The starting design is an antibody Fv, with a heavy chain (HC) and a light chain (LC), modelled against acylphosphatase from Rhodopseudomonas palustris. All structures and changes in binding here are computed, and none is confirmed by measurement.

Target sequence: MSTTIRQVMVRGRVQGVGYRAWLAMTAEAQGLEGWVRNRRDGSVEALLAGRETVVAEMISRCRTGPSAAHVDEVIVEEAGQDALNLRYAGERFSILSTL

Starting design: VH: QVQLVQSGAEVKKPGASVKVSCKASGYTSTDYPIHWVRQAPGQGLEWMGRIYMDVVFPKYAPRLQDRVTMTRDTSTSTVYMELSSLRSEDTAVYYCARTERERQQELDVWGQGTTVTVSS VL: DVVMTQSPLSLPVTLGQPASISCKSSQSLESNNGDTYLNWFQQRPGQSPRRLIYKASNRDSGVPDRFSGSGSGTDFTLKISRVEAEDVGVYYCMQGGNDAYTFGQGTRLEIK

Computed backbone of the complex, before any changes:
């Protein structure tokens, strides 16, 4: 079973609305690894790693987000292990500092 | 100077709640989640949970998760720990301590402690 | 849950003599990054804990060089090469995995 790794960029009114906490909580509950951070351009960036079907379902949920969010666009790209290594040591899923 | 300053001692009856504050100064508080650790008289240290300053994503020790709530006020760089349904076993010194977000510095600075006494 | 086990729990020591405290974890504390997330704390009577050692072997700023940490995997040791009167207190090891922390039971160091 190969691990699927995807970079996800979420655009819209997605900062200051609990998006990062929602994403981290939801991804962890599904057994996914990765990270999430705010970007200074107003977007939310995430990395999701796990089984392909679970990652795909999580990305589908990202198009809605938490109730206070208004998601305009979700851009998905393939990613590799180097991106996953940005996690903080000892954490399966990290909330990274804003970049 | 980097410091964590906690609110003063509390005396409570069983069944009440207590809310302890921890004010951070001398550093960028969003870079350091705050952890809470308690110590009953004559006992060791027990981790209670932690909270980030910039995102509402607390984690609690499973033994306490039904009774503990952590909140923060980013404008004052202050974290609060509330423990409800107090029992005599909750008598302890409650410490806040910081951990660097990248975990290069774990629990490197501690508050002075807040004594909470639960008695009938 | 990761269990941290210290020994001894009580450590009487003659001034000027070495002291050694063992800490064992129920799971490996090695991370994928090659770091070992094991910390040692000192709590002097009536005071807040103070960190001595981070990442198994790194002395914190201002900690005397008579303190050293070693070990890897599940077995760790704190050593004091020459115990001084100011070293009286309780010593704790601690691990952090998935940002939850677990402390050992503590080792009470006393001058005999």

Numbering is sequential along each chain, and residues without HC or LC belong to the target. The second HC binding loop does much of the gripping: HC Tyr52, HC Val55 and HC Phe57 gather around Ile95 on a target strand, while HC Asp54 and HC Lys59 form salt bridges with helical Arg20 and Glu28. HC Arg101 and LC Tyr37 meet a target loop at Tyr88 and Ala89, respectively.

## LC positions 97 and 99

Is LC Gly97 to Ala with LC Asp99 to Glu harmful or helpful? Very helpful, according to the prediction.

LC Asp99 only grazes Glu91, whereas LC Glu99 rests against Gly90 and forms a backbone-to-backbone hydrogen bond with it. LC position 97 skims Gly90 either way. A closer fit to this loop may outweigh the like charge of nearby Glu91, though neither substitution can be credited alone. This design becomes the current lead.

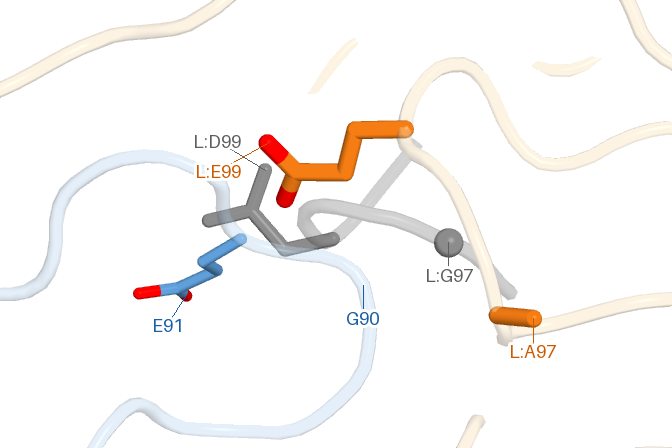
LC Asp99 to Glu and LC Gly97 to Ala beside Gly90 and Glu91, with old side chains gray, new ones orange and target residues blue. These views use one predicted model apiece and draw its polar contacts as dashes; the description keeps to bonds found in a majority of the models.

## HC position 57 and LC position 96

HC Phe57 to Tyr with LC Gly96 to Leu: good idea or bad idea for binding? Good idea, as predicted affinity rises.

HC Tyr57 keeps the ring's contacts with Ala24, Met25 and Ile95, and adds hydrogen bonds to Glu28 and the helix backbone. LC Leu96 retains the glycine's backbone bond to Gly90. The new hydroxyl is a plausible contributor, but its effect is not isolated. Both substitutions carry forward.

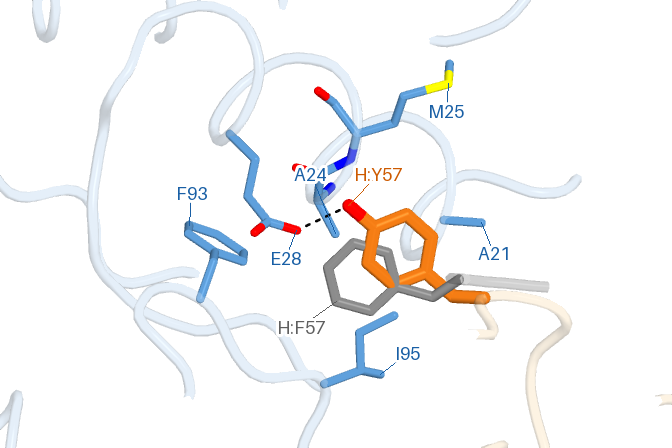
HC Phe57 to Tyr among Ala24, Met25, Glu28, Phe93 and Ile95.

## HC position 33

If you try HC Pro33 to Leu, what outcome would you anticipate? An improvement in computed binding.

The proline lies against Tyr88, while the leucine merely brushes Glu91, so its own contacts do not explain the gain. The benefit may come from neighbours resettling: HC Tyr52 now leans on Glu91, and hydrogen bonds link HC Asp31 to Ser97 and HC Tyr57 to the Phe93 backbone. This design is now the current lead.

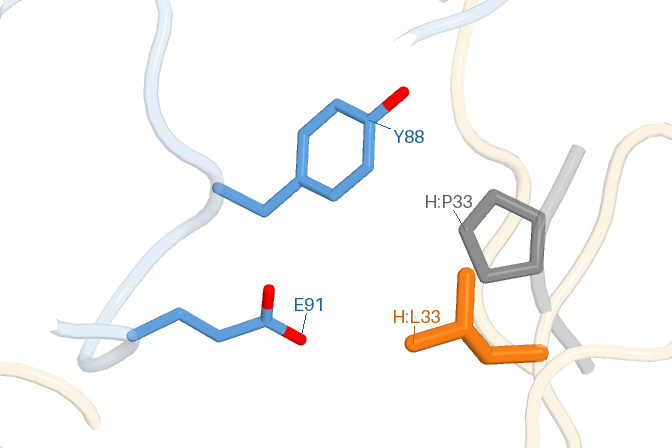
HC Pro33 to Leu near Tyr88 and Glu91.

## LC positions 37 and 101

Weaker or stronger: the binder with LC Tyr37 to Glu and LC Tyr101 to Thr? Weaker, in the model.

LC Tyr37 sits against Ala89, and LC Tyr101 hydrogen-bonds to that residue's backbone. The glutamate hardly reaches Ala89, and the threonine makes no lasting target contact. The pair probably leaves this loop less well held, and neither is kept.

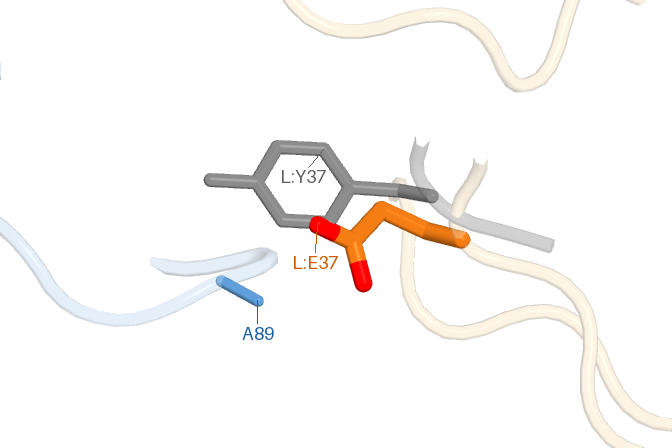
LC Tyr37 to Glu beside Ala89.

## HC position 52 and LC position 101

How does HC Tyr52 to Leu with LC Tyr101 to Leu change affinity? It is predicted to lower it sharply.

HC Tyr52 nestles against Tyr88, Glu91 and Ile95, hydrogen-bonding to Glu91 and the Ile95 backbone. Leucine keeps only the nonpolar contact with Ile95, and LC Leu101 loses the bond to Ala89. Hydrophobic bulk seems a poor replacement for rings that also carry a hydroxyl. The current lead stands.

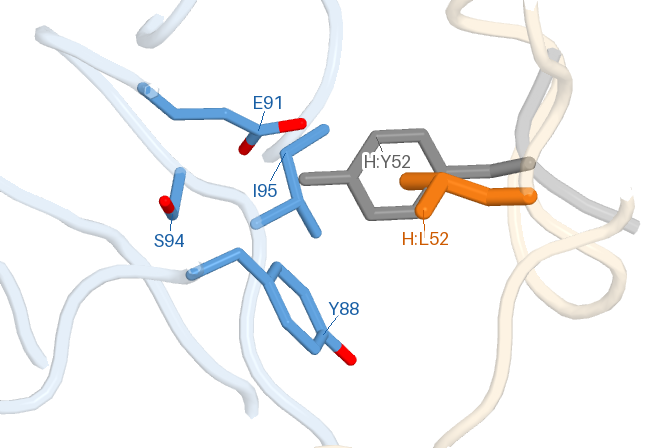
HC Tyr52 to Leu among Tyr88, Glu91, Ser94 and Ile95.

## HC position 55 and LC position 37

What is the call on HC Val55 to Trp with LC Tyr37 to Ala: keep, cut or indifferent? Cut, since modelled binding worsens greatly.

The tryptophan retains valine's contact with Ile95 and also reaches Arg20 and Ala21, but LC Ala37 nearly lets go of Ala89. Either the missing ring or the added bulk could be responsible, so more contact at one position does not guarantee a better design.

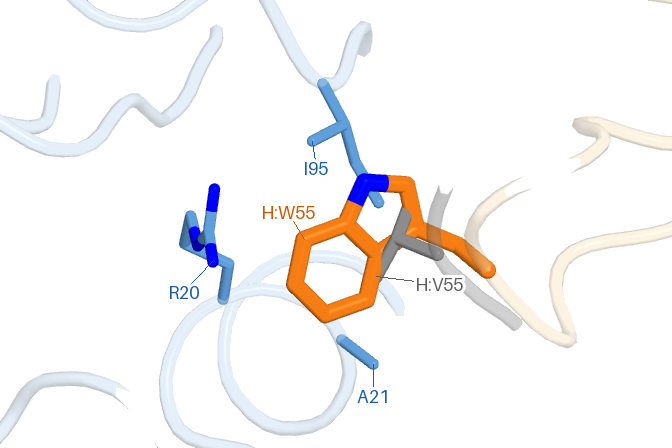
HC Val55 to Trp beside Arg20, Ala21 and Ile95.

## HC position 52 and LC position 97

Is HC Tyr52 to Phe with LC Ala97 to Pro harmful or helpful? Very harmful, the calculation suggests.

Without the hydroxyl, HC Phe52 loses the tyrosine's hydrogen bonds and rests only on Ile95. The salt bridge from HC Arg50 to Glu91 also disappears. This points to the hydroxyl, although LC Pro97, which skims Gly90 as alanine does, could strain its own loop. Both are dropped.

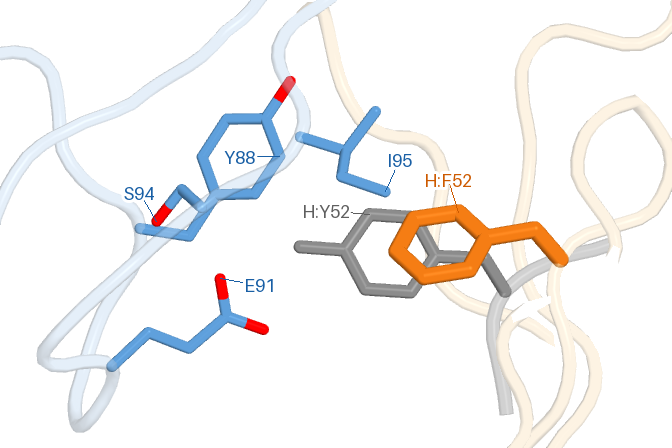
HC Tyr52 to Phe with Tyr88, Glu91, Ser94 and Ile95.

## HC positions 54 and 101

HC Asp54 to Tyr with HC Arg101 to Ser: good idea or bad idea? Bad idea, as predicted binding drops steeply.

In the current lead, HC Asp54 only grazes Arg20, and tyrosine does the same. HC Ser101 still touches Tyr88 but loses arginine's hydrogen bonds to it and to the Ile95 backbone. Serine's short reach is the likelier cause, though the pair leaves this unproven. Neither carries forward.

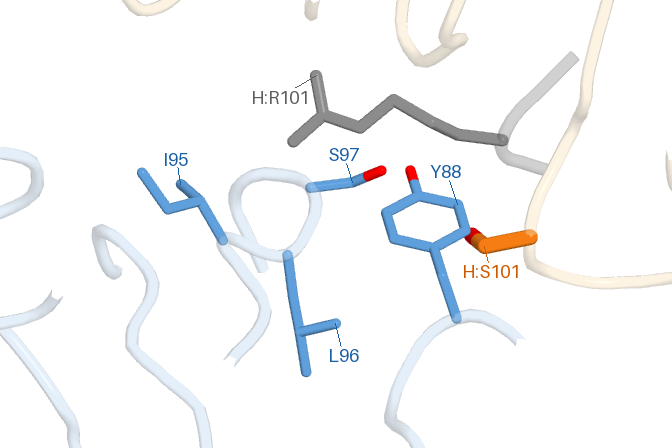
HC Arg101 to Ser near Tyr88, Ile95, Leu96 and Ser97.

## HC positions 52 and 57

What would you anticipate from HC Tyr52 to Asn with HC Tyr57 to Arg? A large decline in computed binding.

HC Asn52 retains only a faint touch on Ile95. HC Arg57 forms a salt bridge with Glu28 but gives up the ring's contacts with Ala24, Met25, Phe93 and Ile95. The charge pair apparently cannot repay the loss of both rings on this largely nonpolar surface. The current lead stays.

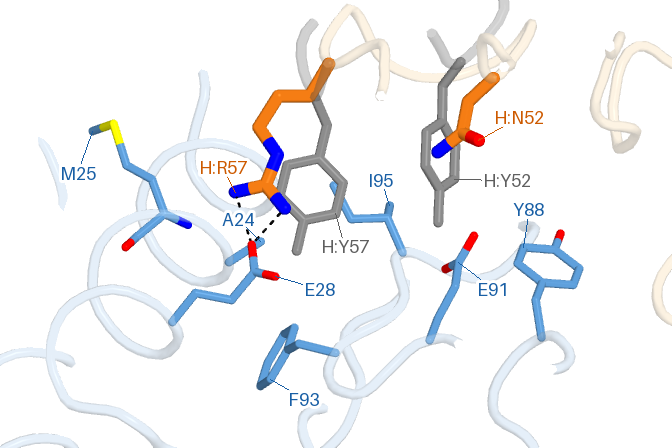
HC Tyr52 to Asn and HC Tyr57 to Arg among Ala24, Met25, Glu28, Tyr88, Glu91, Phe93 and Ile95.

## HC position 101

Weaker or stronger: the binder with HC Arg101 to Trp? Weaker, by prediction.

Tryptophan lies against Tyr88 and Ser97 and bonds to Tyr88 through its own backbone, but arginine's hydrogen bond to the Ile95 backbone is gone. Serine lacks that bond too, suggesting that a long, flexible donor suits this spot. The arginine stays.

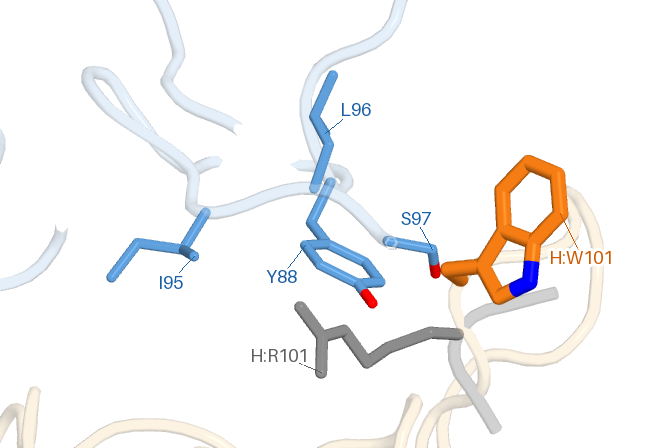
HC Arg101 to Trp beside Tyr88, Ile95, Leu96 and Ser97.

## LC position 96

How does LC Leu96 to Ser change affinity? It is expected to leave it about the same.

Serine gives up leucine's contact with Ala89 but preserves the backbone hydrogen bond with Gly90. The backbone seems to matter more here than the leucine side chain. The current lead is unchanged.

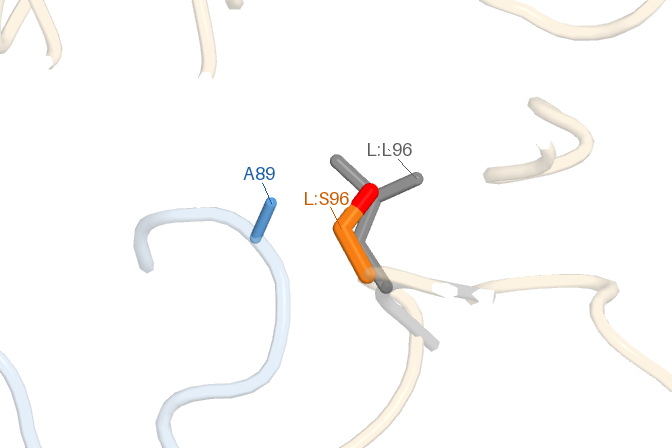
LC Leu96 to Ser next to Ala89.

## HC position 50

Keep, cut or indifferent on HC Arg50 to His? Cut, because modelled binding worsens.

Arginine's salt bridge with Glu91 becomes a hydrogen bond. Histidine is shorter and usually uncharged, so it probably offsets the glutamate's charge less well, especially with acidic LC Glu99 nearby.

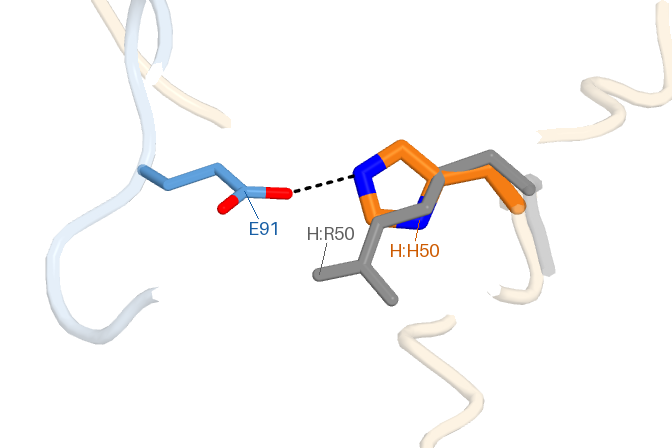
HC Arg50 to His beside Glu91.

## LC position 97

Is LC Ala97 to Phe harmful or helpful? Neither, according to the model.

Both residues just brush Gly90, and other contacts hold steady. The position appears to have room for a ring but little for it to grip. The current lead keeps alanine.

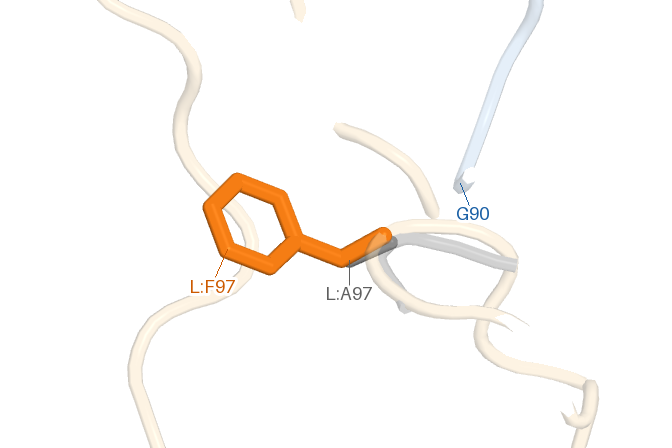
LC Ala97 to Phe near Gly90.

## HC position 57 and LC position 98

HC Tyr57 to Ala with LC Asn98 to Asp: good idea or bad idea? Bad idea, with a large fall in predicted affinity.

Where HC Tyr57 spans helix and strand, alanine makes no stable contact. LC position 98 stays at the fringe near Gly90, now also skimming Arg92. The lost ring is the likelier explanation, though the added charge may contribute. Both are discarded.

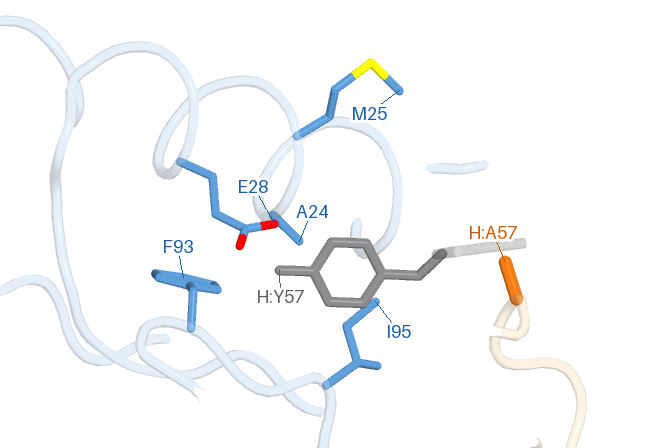
HC Tyr57 to Ala among Ala24, Met25, Glu28, Phe93 and Ile95.

## LC positions 96 and 101

If you try LC Leu96 to Phe with LC Tyr101 to Glu, what would you anticipate? A decline in computed binding.

LC Phe96 still meets Ala89 but loses the backbone bond with Gly90, and LC Glu101 loses tyrosine's bond to the Ala89 backbone. Together they probably loosen the hold on this loop, and neither is kept.

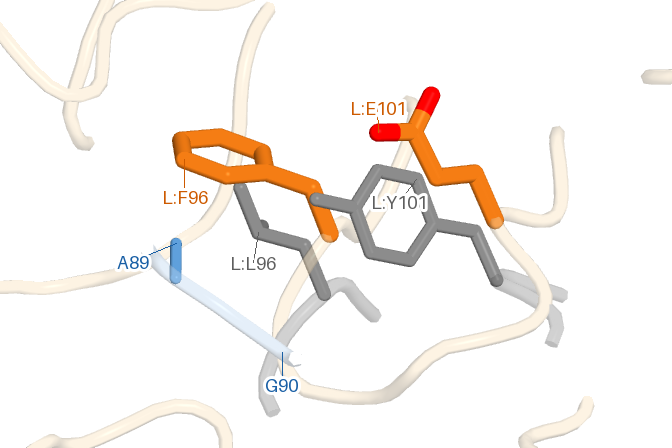
LC Leu96 to Phe and LC Tyr101 to Glu beside Ala89 and Gly90.

## The overall result

Which design ranks best? The third, predicted to bind far better than the start. It carries HC Pro33 to Leu, HC Phe57 to Tyr, LC Gly96 to Leu, LC Gly97 to Ala and LC Asp99 to Glu.

Final design: VH: QVQLVQSGAEVKKPGASVKVSCKASGYTSTDYLIHWVRQAPGQGLEWMGRIYMDVVYPKYAPRLQDRVTMTRDTSTSTVYMELSSLRSEDTAVYYCARTERERQQELDVWGQGTTVTVSS VL: DVVMTQSPLSLPVTLGQPASISCKSSQSLESNNGDTYLNWFQQRPGQSPRRLIYKASNRDSGVPDRFSGSGSGTDFTLKISRVEAEDVGVYYCMQLANEAYTFGQGTRLEIK

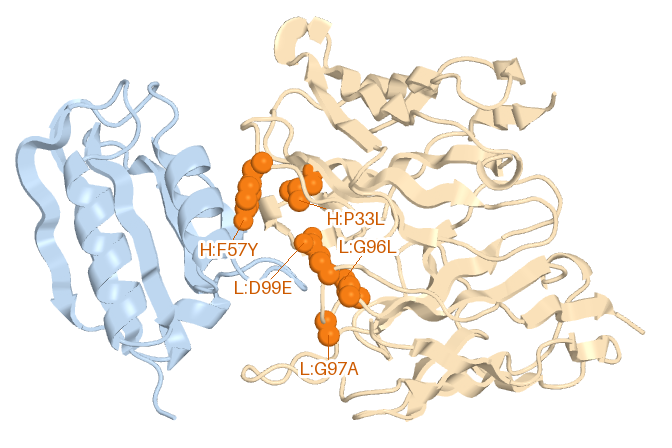
The whole final complex, with the target pale blue, the binder pale orange and side chains that differ from the start as orange spheres.

What does this target want from a binder? The predictions favor tyrosines at HC positions 52 and 57, combining ring contact around Ile95 with hydrogen bonds to Glu91 and Glu28. They favor arginine at HC position 50 for Glu91 and at HC position 101 for Tyr88 and the Ile95 backbone, and leucine over proline at HC position 33.

Along Ala89 and Gly90, paired substitutions suggest keeping LC Tyr37, LC Tyr101 and the backbone bonds from LC positions 96 and 99. There is some freedom nearby, since LC position 96 accepts serine and LC position 97 accepts phenylalanine. The predictions argue against replacing the interface tyrosines, removing the positive charge beside Glu91, or trading hydrogen bonds to the target's backbone for bulk.